User: The target is a LOB domain-containing protein from Pentapetalae.

Target sequence: MDPATAERLSQISREIQNIEAEKARGQETLAAFWEHLPPFDPAVVAAAMQQIVDRISGLENRRRALCREQEDLIIQAAAPNPPPPPPPPPQSSEK

Starting nanobody, numbered sequentially: EVQLVESGGGQVETGGSLRLSCQASGSTSSILFEAWFRQRPGKEREFVATIHIKSGVTTYGSSVKGRFTISRDNAKSTVYLQMNSLKPEDTAVYYCYAISYRATSWGQGTQVTVSS

Co-folded model of the target and the binder:
């Protein structure tokens, strides 16, 4: 396995672990809201919980994207003649 | 207004399973979260599980995590609670609950009894 690929797989694994930890903290916070429902306006309570839900959903989308990249890298490394890696995207110099 | 009607309660042996249903009617498109609560004999009403309707994000009370699963059939405006590995401590009246943009609603409850 190419050293750059091995490093990227290691980075992906660490990032997935960090994502899972942050998701768990978000779900614990959400559960605490439900266990100790505050006596505020339902709209205020729902808005606060919505922010937590949005963060959890965003982290899950990121996790799925990382899992796809990981799978692709493993398949490329196992192929008899793997395709070249895609070029990095051009760096944007605007704003 | 949202009205909630629970069903599926009953008696089951320890280790058994039940599935509760909660059908919502009225202004159901305004519902943001649905949840299950329970009240055990002599205890305060306690949180069991919740689902965020739009995203499907769920969370659970610590005493039921890993044993209970909340889910929703959006076409039927119905929320389910799949209860597995039931214990006598799960004996309670189970209530459906909804938070809408401007209001909250409770169901009338369904009894679950888990026998030894």
């Amino acid at each position: 396995m190419d050293p750059a690929t091995a490093e990227r797989l290691s980075q992906i694994s660490r990032e997935i672990q960090n994502i899972e930890a942050e998701k768990a903290r978000g779900q614990e916070t959400l559960a605490a809201f439900w266990e100790h429902l505050p006596p505020f306006d339902p709209a205020v309570v729902a808005a606060a919980m919505q922010q937590i839900v949005d963060r959890i959903s965003g982290l899950e989308n990121r996790r799925r994207a990382l899992c796809r990249e990981q799978e692709d890298l493993i398949i490329q490394a196992a192929a008899p003649n793997p395709p070249p890696p895609p070029p990095p995207p051009p760096q944007s110099s605007e704003k | 207004e949202v009205q909630l009607v629970e069903s599926g309660g009953g008696q089951v042996e320890t280790g058994g399973s039940l599935r509760l249903s909660c059908q919502a009617s009225g202004s159901t498109s305004s519902i943001l979260f649905e949840a299950w609560f329970r009240q055990r004999p002599g205890k305060e009403r306690e949180f069991v599980a919740t689902i965020h309707i739009k995203s499907g994000v769920t969370t659970y009370g610590s005493s039921v995590k890993g044993r209970f699963t909340i889910s929703r059939d959006n076409a039927k405006s119905t929320v389910y609670l799949q209860m597995n590995s039931l214990k006598p401590e799960d004996t309670a009246v189970y209530y459906c609950y909804a938070i809408s943009y401007r209001a909250t609603s409770w169901g009338q409850g369904t009894q679950v009894t888990v026998s030894s």

Model: The complexes are computer models, so every binding outcome is a prediction rather than a measurement.

User: What does S100G do? The binder's Ser100, in CDR3, only grazes target Pro42.

Model: It brings a predicted gain, and this design becomes the reference. Gly100 lightly touches target Pro42 and Ala46, while binder Ile99 picks up Pro42. Removing the side chain may let the loop settle closer to the helix.

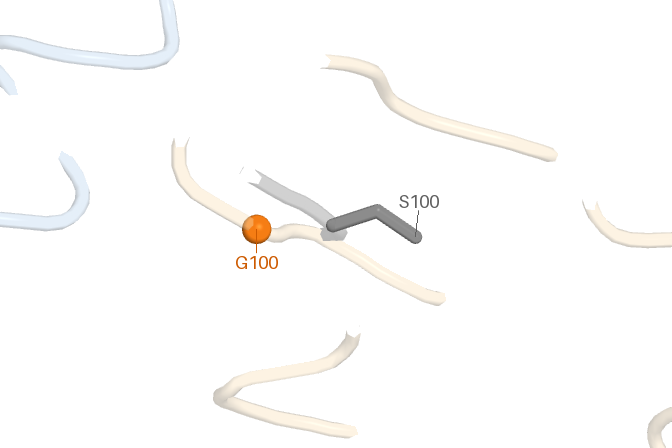
S100G has no target residue near enough to draw; close-ups show old side chains in gray, new ones in orange and target residues in blue. Each close-up shows one of several predicted models, with close polar atoms joined by dashes; the discussion ignores those that don't recur across predictions.

User: And F33L? Phe33, in the binder's CDR1, rests against target Trp34, Met49 and Val53.

Model: The design ranks far worse, with no reliable docking arrangement. Leucine is still hydrophobic, so this patch probably needs the ring's size or flat shape.

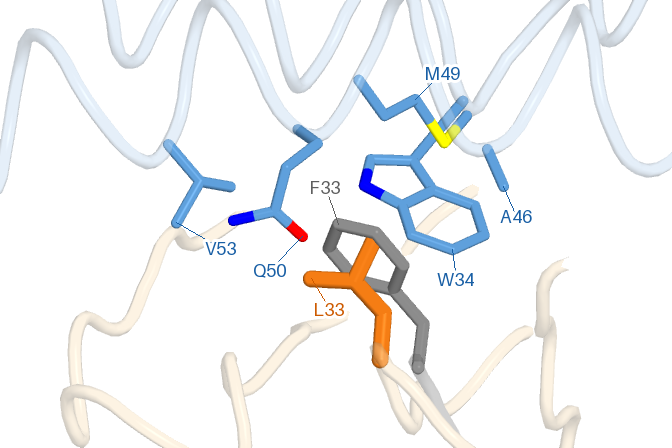
F33L is shown with target Trp34, Ala46, Met49, Gln50 and Val53.

User: F33M/Y101V changes that same Phe33 along with binder Tyr101, which lies on target Ala46 and Ala47. How does it fare?

Model: Predicted affinity decreases sharply, and the binder's placement is again uncertain. Both swaps remove an aromatic ring, and their effects can't be separated.

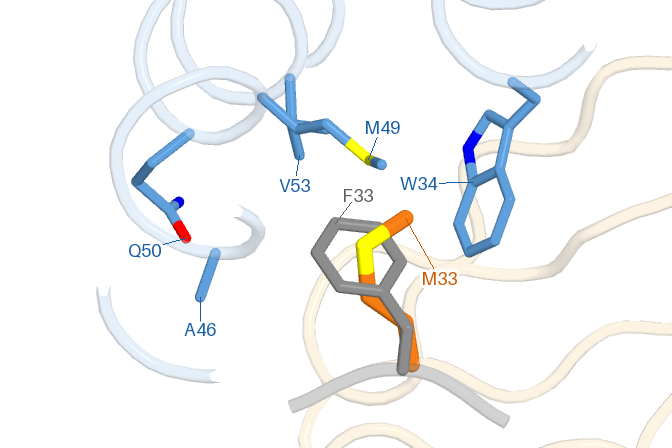
F33M is shown near target Trp34, Ala46, Met49, Gln50 and Val53.

User: What about T50V/I99M? Binder Thr50 contacts target Trp34, and Ile99 contacts Trp34, Pro42, Ala46 and Met49.

Model: That is a predicted loss. Val50 keeps Trp34, while Met99 trades Pro42 for Leu37 and Val45. Binder Thr59 also loses a hydrogen bond to target Gln27. The missing hydroxyl at 50 or the more flexible chain at 99 could be responsible.

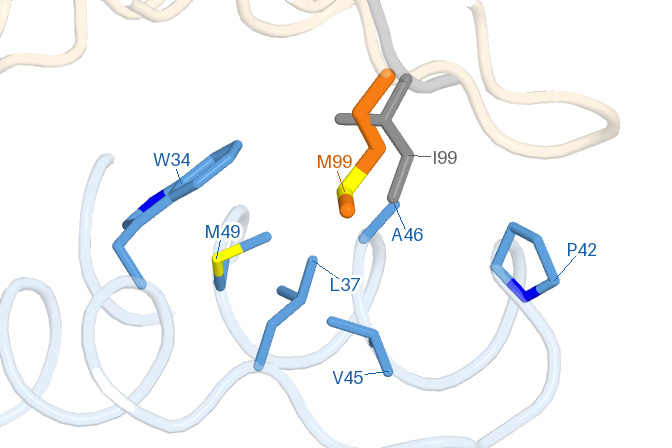
I99M is shown among target Trp34, Leu37, Pro42, Val45, Ala46 and Met49.

User: Binder Thr104 sits against target Pro42. What happens with T104S?

Model: The ranking is essentially unchanged, so the reference stays. Serine still meets Pro42, suggesting the methyl group is dispensable. Binder Ile99 loses contact with target Trp34 and Met49 at no evident cost.

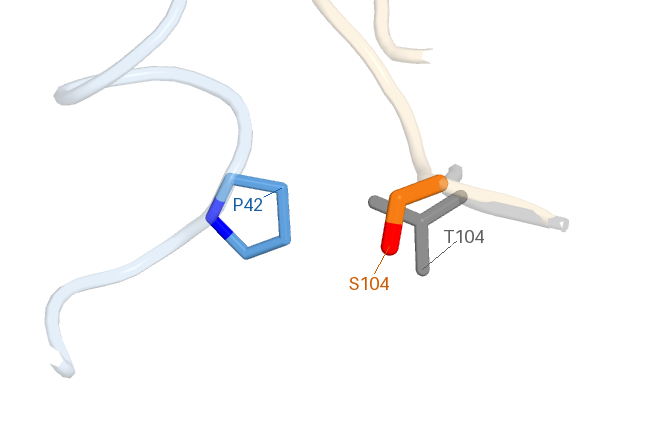
T104S is shown beside target Pro42.

User: How about H52V/I99R? Binder His52 hydrogen-bonds to target Gln50 and leans on Val53, while Ile99 occupies the nonpolar patch by Trp34.

Model: The predicted loss is large, and the model finds no convincing binding position. Valine cannot make that hydrogen bond, and arginine brings charge to a greasy surface. Either might be enough.

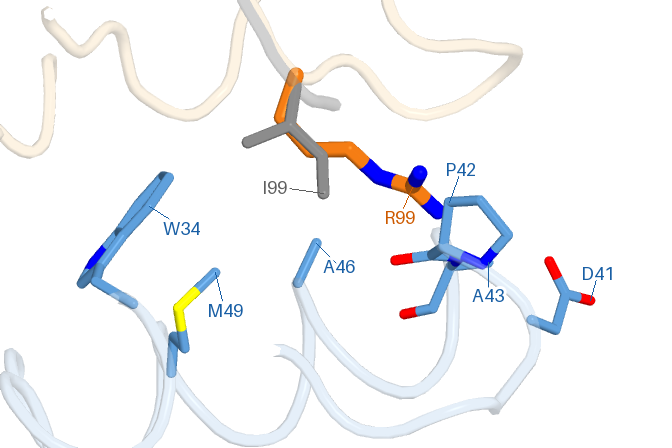
I99R is overlaid on the earlier design's pose, near target Trp34, Asp41, Pro42, Ala43, Ala46 and Met49.

User: And L32N/F33V? Binder Leu32 just brushes target Ala46 and Gln50, next to Phe33 on the Trp34 patch.

Model: It ranks far worse. Asn32 has no stable contact, and Val33 only skims Trp34 and Ala46. Losing the ring is a plausible cause, given F33L, but the swap at 32 may contribute.

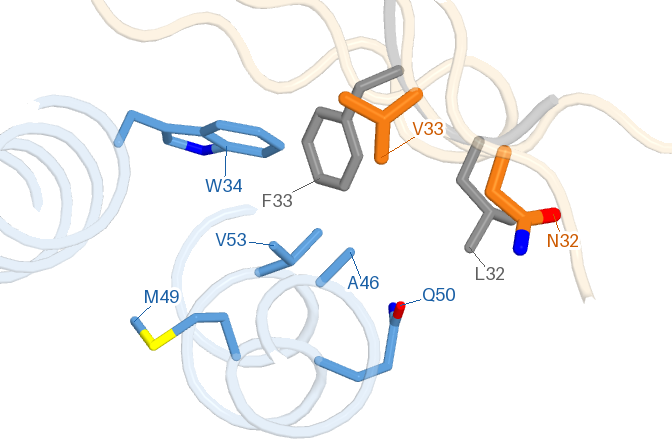
L32N/F33V is shown with target Trp34, Ala46, Met49, Gln50 and Val53.

User: What does L32D do alone, at that lightly touching position?

Model: Predicted affinity decreases steeply. Asp32 still grazes target Ala46, but binder Ile99 loses Met49 and Tyr101 loses Ala46. Leucine may support the binder's loops in a way a small charged residue cannot, though its sparse target contacts don't establish that.

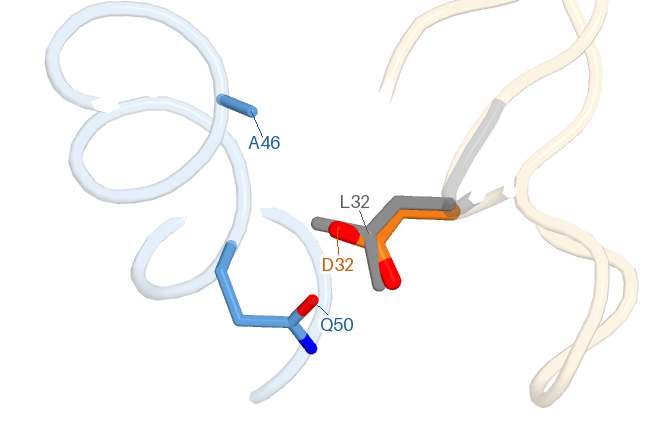
L32D is shown beside target Ala46 and Gln50.

User: What about Y101W, where the binder's tyrosine covers target Ala46 and Ala47?

Model: The result is a predicted loss. Trp101 makes only glancing contact with Ala43 and Ala47. The larger ring apparently fits this stretch of helix less closely.

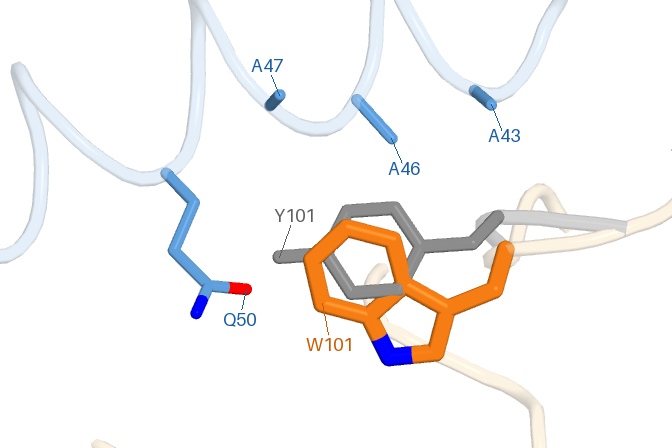
Y101W is shown with target Ala43, Ala46, Ala47 and Gln50.

User: H52N replaces the binder histidine that meets target Gln50 and Val53. What is the prediction?

Model: The design ranks much worse and has no dependable pose. Asparagine can form hydrogen bonds, so polarity alone seems insufficient. Histidine's ring probably supplies reach and packing as well.

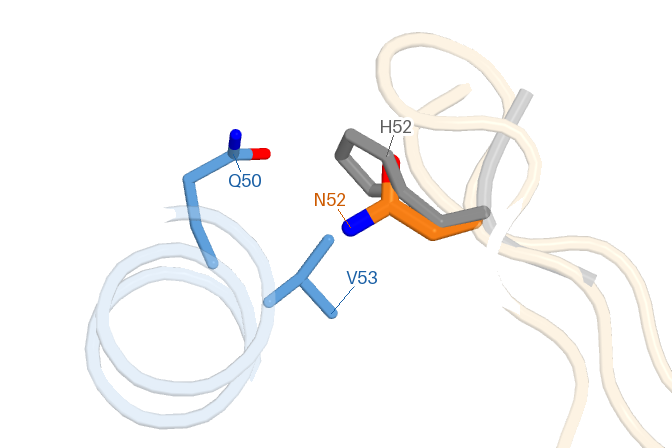
H52N is overlaid on the earlier design's pose beside target Gln50 and Val53.

User: How does T58I/T104S compare? Binder Thr58 is in faint contact with target Gln27, and Thr104 rests on Pro42.

Model: Predicted affinity increases, and both swaps enter the reference. Ile58 and Ser104 keep much the same contacts, which leaves the gain unexplained. Since T104S alone was neutral, T58I is the likelier contributor, though it may depend on the pairing.

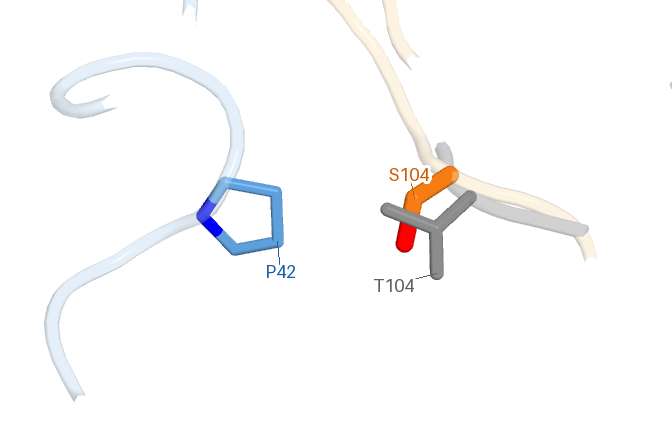
T104S, one of the paired swaps, is shown beside target Pro42.

User: And V57I? Val57, in the binder's CDR2, contacts target Val53.

Model: This ranks better and becomes the reference. Ile57 keeps Val53 and also reaches Ile56. The extra carbon probably fills out this hydrophobic contact, and the gain comes despite binder Thr59 losing its hydrogen bond to target Gln27.

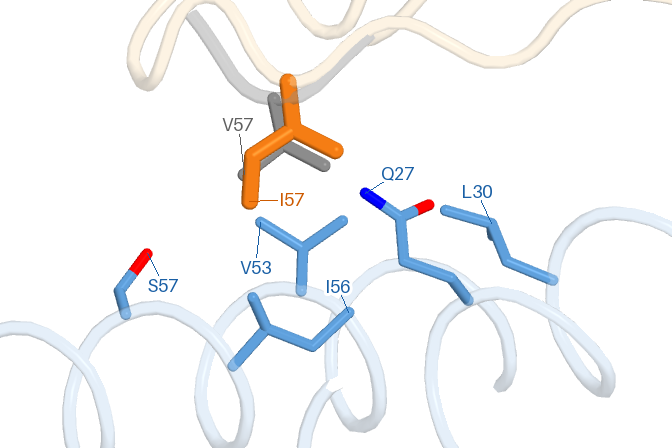
V57I is shown with target Gln27, Leu30, Val53, Ile56 and Ser57.

User: What does G100M do? Binder Gly100 now skims target Pro42, Ala43 and Ala46.

Model: It gives a large predicted loss. Met100 only brushes Ala46, and binder Ile99 loses Pro42, Val45 and Met49. A side chain here may hold the loop off the helix or disfavor a backbone shape that glycine allows.

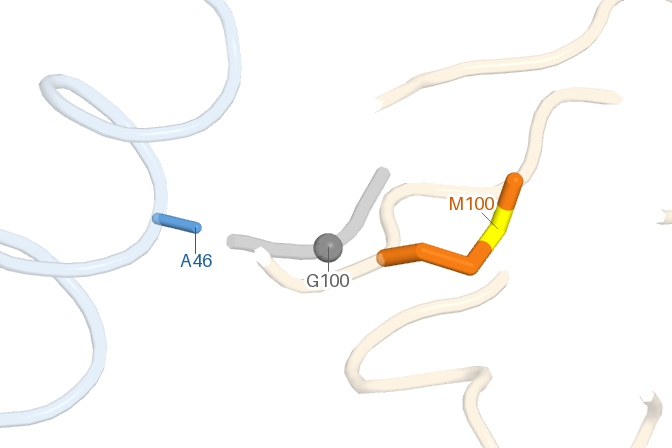
G100M is shown beside target Ala46.

User: S55E/G100W changes that glycine plus binder Ser55, which lightly touches target Val53 and Ser57. Where does it rank?

Model: It ranks worse. Glu55 packs against both residues and hydrogen-bonds to Ser57, but Trp100 only grazes Ala46, and Ile99 sheds the same contacts as with G100M. Bulk at 100 is the likely problem; the effect of Glu55 alone is unknown.

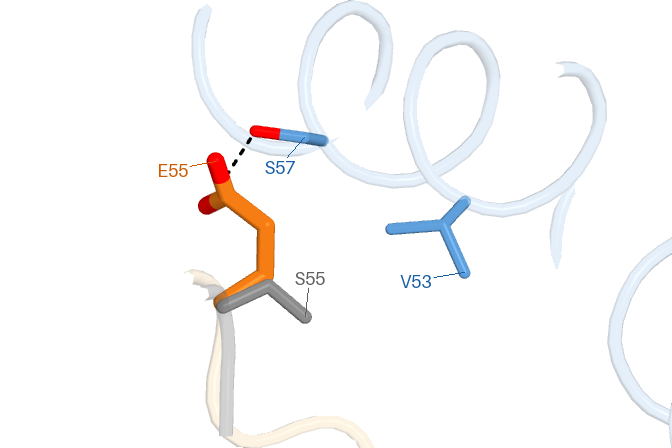
S55E is shown with target Val53 and Ser57.

User: Binder Ala35 lies against target Trp34. What about A35F?

Model: Predicted affinity decreases greatly. Phe35 contacts Trp34 and Met49, but binder Phe33 and Thr50 both lose Trp34. Alanine's small size probably leaves the space that the target's tryptophan occupies.

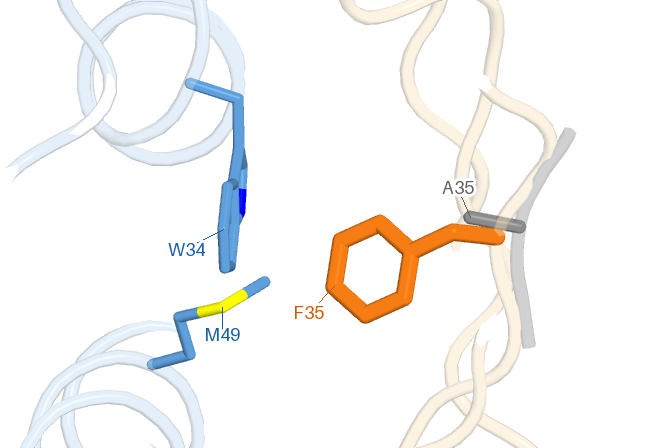
A35F is shown with target Trp34 and Met49.

User: And S104Y, where the binder's serine touches target Pro42?

Model: There is no appreciable predicted change, and the reference keeps serine. Tyr104 also rests on Pro42, so the position seems tolerant of size. Binder Ile99 loses Trp34, Val45 and Met49, so lost Ile99 contacts alone are a weak explanation for the results at 100.

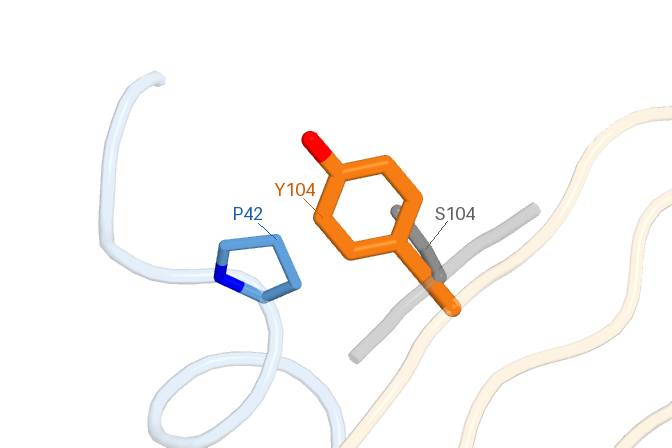
S104Y is shown beside target Pro42.

User: Which design is best overall?

Model: The one carrying V57I/T58I/S100G/T104S, which ranks far better than the start and has a confidently modeled interface.

Its sequence is: EVQLVESGGGQVETGGSLRLSCQASGSTSSILFEAWFRQRPGKEREFVATIHIKSGIITYGSSVKGRFTISRDNAKSTVYLQMNSLKPEDTAVYYCYAIGYRASSWGQGTQVTVSS

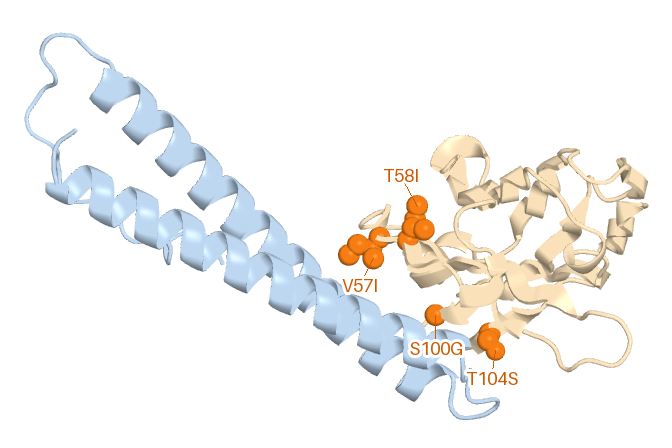
The final complex shows the target in pale blue, the binder in pale orange and the changed side chains as orange spheres.

User: What does this target want from a binder?

Model: The predictions favor a close hydrophobic fit around target Trp34 and the nearby helix face. Binder Phe33, Ala35, Phe37, Phe47, Thr50, Tyr97 and Ile99 surround that tryptophan, although Phe37, Phe47 and Tyr97 were never varied. The preferred side chains are phenylalanine's ring at 33 and small alanine at 35. Thr50 and Ile99 are reasonable to keep, though they were only changed in paired swaps.

Along the helix, the models favor binder His52 for hydrogen bonding and packing at target Gln50, Ile57 against Val53 and Ile56, glycine at 100 and tyrosine at 101. Leu32 appears to matter despite little direct contact, and Ile58 probably helps. Position 104 accepts threonine, serine or tyrosine.

The predictions argue against replacing the rings at 33 and 52 with smaller groups, adding bulk at 35, 100 or 101, and putting a negative charge at 32.